# Editing an antibody Fv against a bacterial prophage regulatory protein

The target is a bacterial prophage regulatory protein: MERKSSALLRRPAVKAKTGLSTSSIYAKMARDEFPKPIRLGPKSVAWIEDEVDAWIAARVAASRQGEAA

The starting Fv, with each chain numbered sequentially: VH: QVQLVQSGAEVKKPGASVKVSCKASGYTSINAVYHWVRQAPGQGLEWMGRILYDDGDTKYAPRLQDRVTMTRDTSTSTVYMELSSLRSEDTAVYYCARTHQLNLWSFYWGQGTTVTVSS VL: DVVMTQSPLSLPVTLGQPASISCKSSQSLLDSDGILALNWFQQRPGQSPRRLIYEGSNRDSGVPDRFSGSGSGTDFTLKISRVEAEDVGVYYCMQYLQFPRTFGQGTRLEIK

Backbone model:
Amino acid sequence: MERKSSALLRRPAVKAKTGLSTSSIYAKMARDEFPKPIRLGPKSVAWIEDEVDAWIAARVAASRQGEAA
Amino acid sequence: QVQLVQSGAEVKKPGASVKVSCKASGYTSINAVYHWVRQAPGQGLEWMGRILYDDGDTKYAPRLQDRVTMTRDTSTSTVYMELSSLRSEDTAVYYCARTHQLNLWSFYWGQGTTVTVSS
Amino acid sequence: DVVMTQSPLSLPVTLGQPASISCKSSQSLLDSDGILALNWFQQRPGQSPRRLIYEGSNRDSGVPDRFSGSGSGTDFTLKISRVEAEDVGVYYCMQYLQFPRTFGQGTRLEIK
Repeated sequence: MERKSSALLRRPAVKAKTGLSTSSIYAKMARDEFPKPIRLGPKSVAWIEDEVDAWIAARVAASRQGEAA
Repeated sequence: QVQLVQSGAEVKKPGASVKVSCKASGYTSINAVYHWVRQAPGQGLEWMGRILYDDGDTKYAPRLQDRVTMTRDTSTSTVYMELSSLRSEDTAVYYCARTHQLNLWSFYWGQGTTVTVSS
Repeated sequence: DVVMTQSPLSLPVTLGQPASISCKSSQSLLDSDGILALNWFQQRPGQSPRRLIYEGSNRDSGVPDRFSGSGSGTDFTLKISRVEAEDVGVYYCMQYLQFPRTFGQGTRLEIK
């Protein structure tokens, strides 16, 4: 089932949710390791919150993989 | 589970082009990244490039950038790799591979497409 | 381009014994967060590759825990604690720190 809503996050909110620096976000995007933003205008981007949350969930799962053993 | 089904084997003459398709069954995330990797007979793997499913952005291996084109058609959940000006050394199995959206680090591979370049 | 060098290129192993495969990169694969941008793939005879390890040490989904990856900056190791018959195949490391992505030349694992 499709979820009902997803917020758009500007970079400060993405940094707050993920704990990543600006340089880390863009480096990961450049390596295809972080969700790309949608473009709101020529110099304006935002991230879909559900995609950022999915990235966080994947990082948590990866971190806990070794402990489960 | 995502399955990647590639188009059938091809035999080409030097100087021709080949276009290989890779169709995903089931749901395809807009965050999917499709890679193309080839393997010449008895040889190792060579990364050819990747295409972002969302906007079609591409990055190609420098050795191939003048001859390779990758595209996608979101209406059919299909990505394509076209290699032009074929040479005998392009004889290989061509693989597509993608990440799964819910597990950003998981890779799924197509079955491979054999392209034989001979006169 | 980052050059990835594997050793050995051929690895005969007795069933049930451990195996170790080395991969070296021509430059550090640590990103700015200290995460290794290194994958390990397995290709069984006649099959497509599949990923075993990402970020140097994280097992992919469905990969048995007898596989483990470790490494530092430029030196990486894939270990199989007890080799099984189904482990026969060629193993590749791949860096994804920068484009183009590059593979090692492969290590063929065989049961002797």

All structures and binding effects here are computed predictions, and experiments might show something different.

## Light-chain Arg101→Tyr

Would light-chain Arg101→Tyr hurt the binder's grip on the target?

Yes, it is predicted to weaken binding, so the starting design remains the parent, the best design so far. The arginine hydrogen-bonds to the backbone of target Arg31, whereas the tyrosine variant cannot be placed reliably. A rigid ring may be unable to reach that backbone as the flexible arginine does.

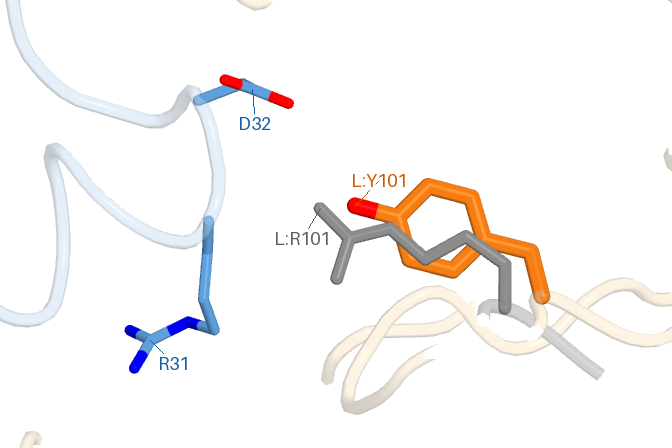
Light-chain Arg101→Tyr, with the old side chain in gray, the new one in orange, and target Arg31 and Asp32 in blue. Throughout, dashed lines are the polar contacts of just the one model drawn; the text follows the consensus of the predictions, so the two can differ.

## Heavy-chain Gln101→Arg

Which binds more tightly, the heavy-chain Gln101→Arg variant or the parent?

The variant is predicted to, and it becomes the parent. Glutamine makes no consistent contact, while arginine lies against target Asp32, Phe34 and Lys36. The added contact along this loop apparently outweighs the cost of bringing a positive charge near Lys36.

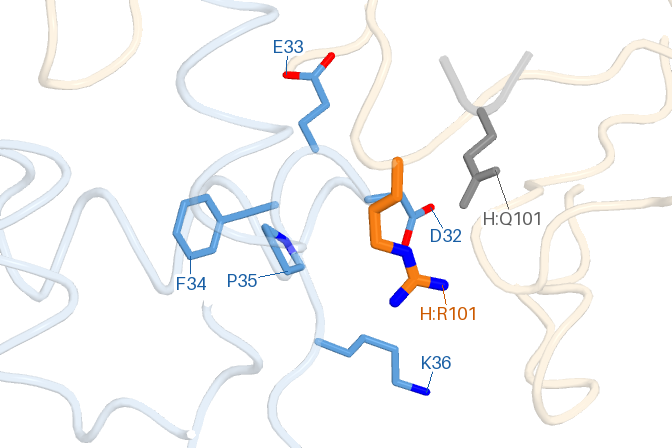
Heavy-chain Gln101→Arg beside target Asp32 through Lys36, with the old binder overlaid on the new pose.

## Heavy-chain Asp55→Ser

Is the heavy-chain Asp55→Ser variant predicted to be the better binder?

No, it is predicted to be worse, and the aspartate stays. In the parent it forms a salt bridge with target Lys36. Serine is shorter and neutral, so losing that pairing is the likely cause, though the variant's own binding geometry is uncertain.

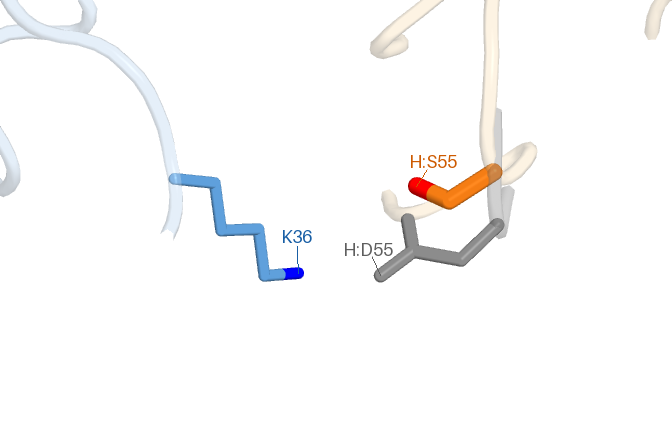
Heavy-chain Asp55→Ser, shown with target Lys36.

## Heavy-chain Arg50→Ala

Would heavy-chain Arg50→Ala loosen the binder's hold?

Yes, predicted binding is far weaker, and the edit is dropped. The arginine rests against target Asp32 and forms a salt bridge with it. No dependable structure emerges for the variant, but alanine has neither the reach nor the charge for that job, which probably explains the loss.

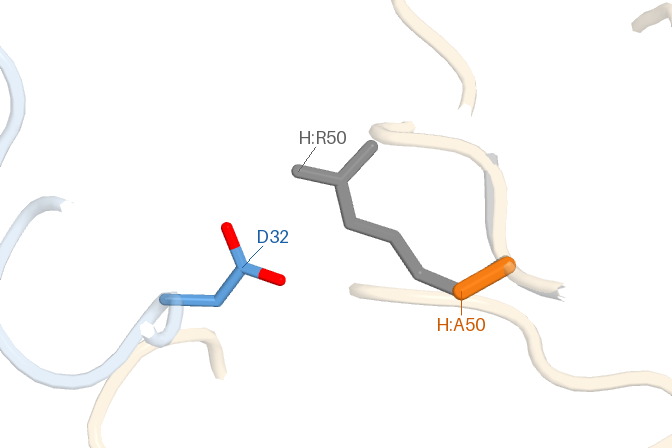
Heavy-chain Arg50→Ala near target Asp32, with the variant overlaid on the earlier design's pose.

## Heavy-chain Leu102→Arg

Between the heavy-chain Leu102→Arg variant and the parent, which should bind more tightly?

The parent, by a wide predicted margin, so leucine is retained. It sits against target Pro35 and Glu51, while the variant's position on the target is unresolved. A nearby glutamate might seem to invite arginine, but this spot appears to suit a compact, nonpolar side chain better.

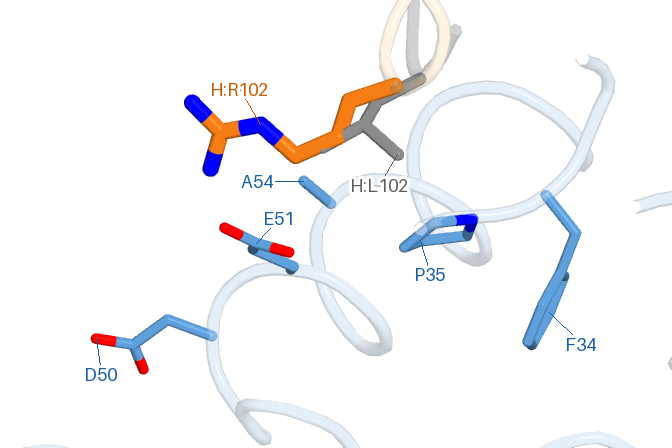
Heavy-chain Leu102→Arg among target Phe34, Pro35, Asp50, Glu51 and Ala54.

## Light-chain Ile35→Thr

Is light-chain Ile35→Thr expected to make a better binder?

Yes, predicted binding improves, and the edit is carried forward. Isoleucine only grazes target Lys28 and Arg59. The smaller, polar threonine fits against target Arg31 and hydrogen-bonds to it, a plausible source of the gain.

Other contacts shift too. Heavy-chain Arg101 gains a backbone-to-backbone hydrogen bond with target Phe34, and light-chain Asp33 settles against target Ser24 and Ala27. Meanwhile, heavy-chain Arg50 loses its packing against target Asp32, and light-chain Asp31 loses both its salt bridge to target Lys28 and its packing against target Arg31.

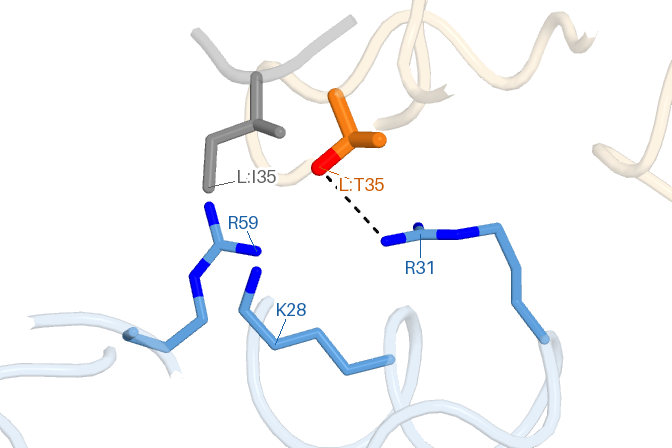
Light-chain Ile35→Thr with target Lys28, Arg31 and Arg59.

## Heavy-chain Trp105→Arg

Would heavy-chain Trp105→Arg weaken the grip?

No, binding is predicted to hold about steady, and the parent stays as it is. Tryptophan covers Ala58, Ala61 and Ala62 on a target helix. Arginine keeps the Ala62 contact and adds a hydrogen bond to target Gln65, which may roughly repay the lost nonpolar contact.

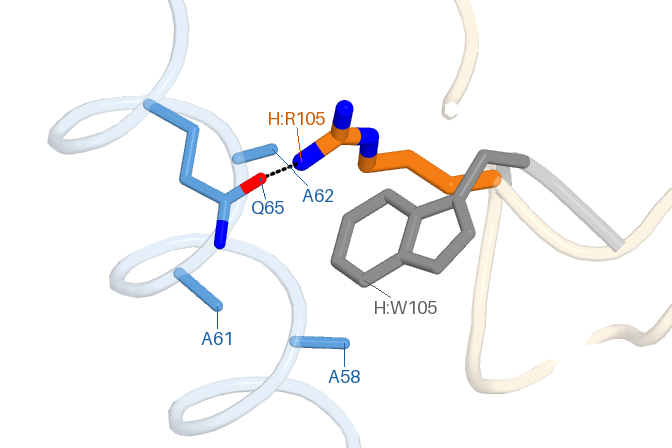
Heavy-chain Trp105→Arg alongside target Ala58, Ala61, Ala62 and Gln65.

## Heavy-chain Leu104→Ile

Compare the heavy-chain Leu104→Ile variant with the parent: which binds more tightly?

The variant does in the prediction, making it the new parent. Leucine presses against target Glu33 and Arg59, whereas isoleucine only brushes those residues and Ala62, so its own contacts do not explain the gain. Branching closer to the backbone may reposition the loop: heavy-chain Asn103 now meets target Ala58, and heavy-chain Trp105 trades target Ala58 for Gln65.

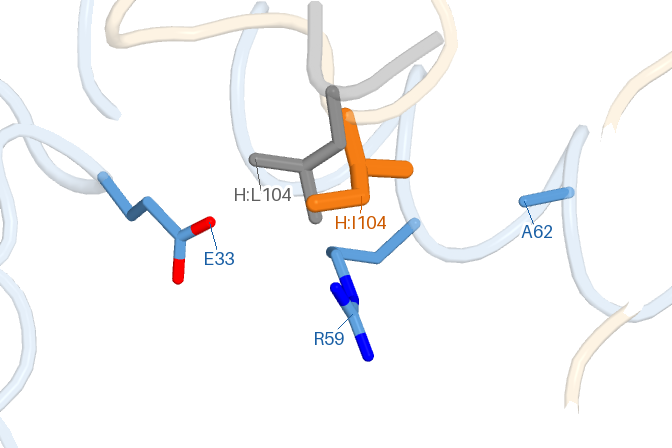
Heavy-chain Leu104→Ile with target Glu33, Arg59 and Ala62.

## Light-chain Asp33→Tyr

Is the light-chain Asp33→Tyr variant predicted to outdo the parent?

No, it is predicted to be far worse and is set aside. Aspartate touches target Ser24 and Ala27 and forms salt bridges with target Lys28 and Arg31. Tyrosine contacts target Leu20 instead. Light-chain Ser32 gains a hydrogen bond to target Ser24, but light-chain Thr35 lets go of target Arg31, and heavy-chain Asn103 of target Ala58. Lost charge and added bulk probably both contribute.

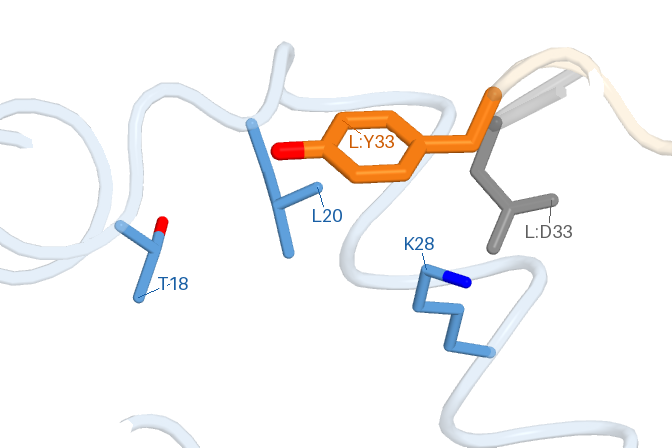
Light-chain Asp33→Tyr with target Thr18, Leu20 and Lys28, the old binder overlaid on the new pose.

## Light-chain Asp31→Val

Would light-chain Asp31→Val hurt binding?

Yes, modelled binding weakens, so the aspartate is kept. Valine touches target Arg31 but cannot replace the aspartate's salt bridge to it. Light-chain Thr35 also loses its hydrogen bond and packing with that arginine, and light-chain Asp33 leaves target Ala27. The charge pair may help hold the arginine where its other partners can reach it.

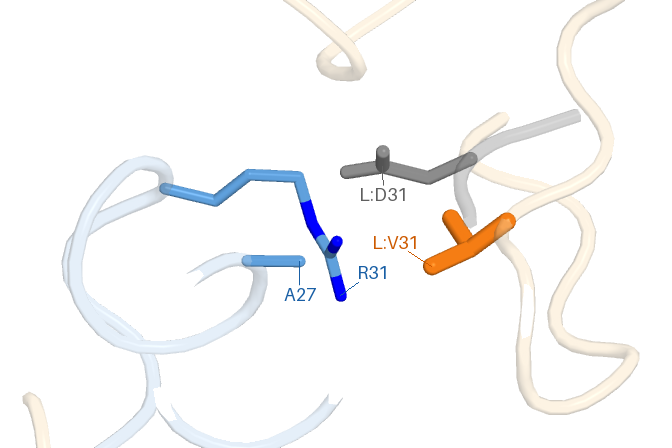
Light-chain Asp31→Val beside target Ala27 and Arg31.

## Heavy-chain Trp105→Arg

Which holds the target more tightly, the current parent or its heavy-chain Trp105→Arg variant?

The variant is computed to bind better and takes over as parent. Here tryptophan contacts target Ala62 and Gln65. Arginine keeps only Ala62, while heavy-chain Ile104 gains packing against target Glu33.

This edit made little difference earlier, and the two parents differ only by heavy-chain Leu104→Ile. With isoleucine next door, tryptophan covers less of the alanine patch and may be cheaper to replace. An edit's value can depend on its neighbours.

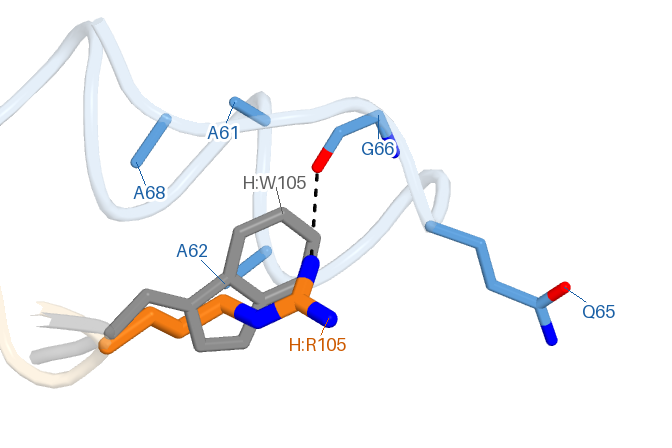
Heavy-chain Trp105→Arg with target Ala61, Ala62, Gln65, Gly66 and Ala68.

## Heavy-chain Arg101→Lys

Is heavy-chain Arg101→Lys predicted to improve the binder?

No, it is predicted to bind worse, and arginine stays. Lysine preserves the contact with target Asp32 and the backbone hydrogen bond to Phe34, but loses the packing against Phe34 and Lys36. Heavy-chain Leu52 also loses its packing with target Lys36, as does heavy-chain Ile104 with target Glu33. Since glutamine falls short here too, arginine's long reach and broad, flat tip seem to matter more than charge alone.

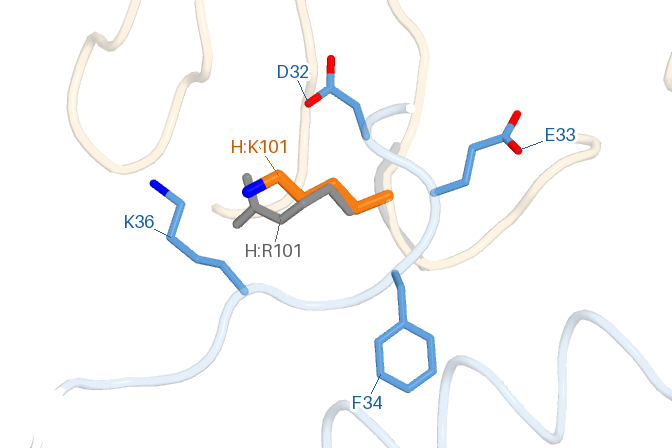
Heavy-chain Arg101→Lys near target Asp32, Glu33, Phe34 and Lys36.

## Light-chain Asp33→Gln

Would light-chain Asp33→Gln cost the binder some grip?

Yes, weaker binding is expected, and the parent is unchanged. Glutamine touches and hydrogen-bonds to target Ser24, but gives up the Ala27 contact and the salt bridges to target Lys28 and Arg31. Light-chain Thr35 also loses its hydrogen bond to that arginine. New contacts, from light-chain Ser32 to target Ser24 and heavy-chain Val33 to target Asp32, apparently cannot compensate. Together with the tyrosine result, this suggests that the negative charge matters.

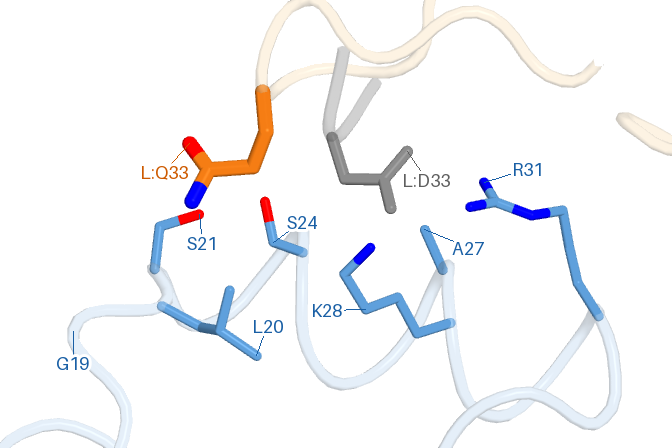
Light-chain Asp33→Gln with target residues including Ser24, Ala27, Lys28 and Arg31.

## Light-chain Asp31→Tyr

Of the light-chain Asp31→Tyr variant and the parent, which is the tighter binder?

The parent is predicted to be much tighter and is retained. Tyrosine lies against target Ala27 and Arg31 at the expense of the salt bridge to that arginine. Light-chain Ser32 gains a hydrogen bond to target Ser23, but heavy-chain Asn31 loses one to target Glu51, and heavy-chain Ile104 and light-chain Asp33 both lose packing. Like valine, tyrosine removes the charge, and its bulk may account for the larger penalty.

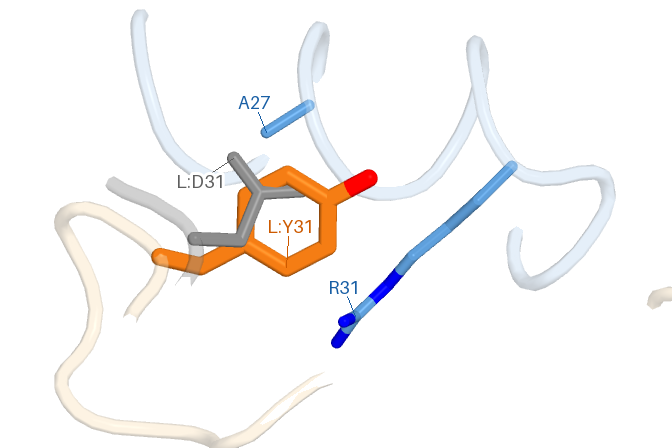
Light-chain Asp31→Tyr beside target Ala27 and Arg31.

## Heavy-chain Leu52→Ile

Is the heavy-chain Leu52→Ile variant predicted to be the better binder?

No, it is predicted to be worse, so leucine remains. Leucine rests on target Lys36, whereas isoleucine only skims target Asp32. Heavy-chain Asp54 also loses its salt bridge to Lys36. The two side chains are isomers, so the difference probably comes down to shape.

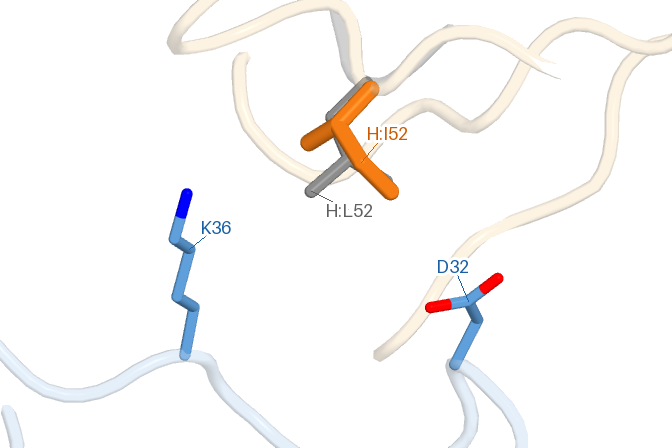
Heavy-chain Leu52→Ile with target Asp32 and Lys36.

## The edits carried forward

The best design combines heavy-chain Gln101→Arg, Leu104→Ile and Trp105→Arg with light-chain Ile35→Thr. It is predicted to bind far better than the starting design, and its interface is modelled with confidence.

Its sequence is: VH: QVQLVQSGAEVKKPGASVKVSCKASGYTSINAVYHWVRQAPGQGLEWMGRILYDDGDTKYAPRLQDRVTMTRDTSTSTVYMELSSLRSEDTAVYYCARTHRLNIRSFYWGQGTTVTVSS VL: DVVMTQSPLSLPVTLGQPASISCKSSQSLLDSDGTLALNWFQQRPGQSPRRLIYEGSNRDSGVPDRFSGSGSGTDFTLKISRVEAEDVGVYYCMQYLQFPRTFGQGTRLEIK

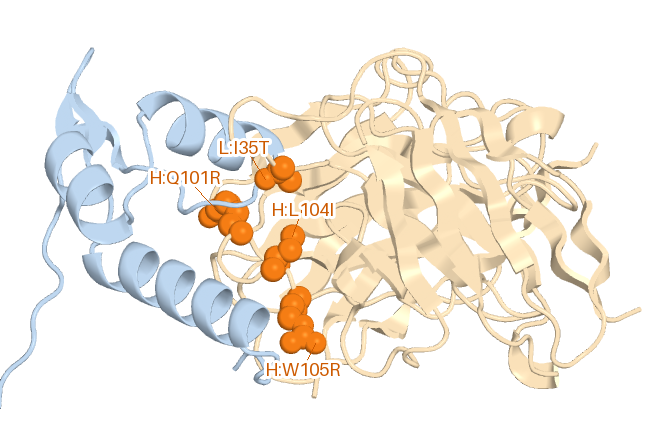
The whole final complex, with the target in pale blue, the binder in pale orange, and side chains that differ from the start as orange spheres.

## What does this target want from a binder?

The predictions favor matched charges around the target's stretch from Lys28 to Lys36. Light-chain Asp31 and Asp33 pair with target Arg31, and Asp33 also with target Lys28. The small, polar light-chain Thr35 hydrogen-bonds to the same arginine, and light-chain Arg101 reaches its backbone. Heavy-chain Arg50 pairs with target Asp32, and heavy-chain Asp54 and Asp55 with target Lys36.

They also favor particular heavy-chain shapes: leucine at 52 against target Lys36, arginine at 101 along the target loop, and leucine at 102 against target Pro35 and Glu51. Isoleucine is preferred at 104 and, once it is present, arginine at 105 beside target Ala62.

The edits to avoid are those that trade a salt bridge for a neutral side chain, especially tyrosine at light-chain 31 or 33 and alanine at heavy-chain 50, along with arginine at heavy-chain 102. Even conservative swaps, such as lysine at heavy-chain 101 or isoleucine at heavy-chain 52, are predicted to weaken binding.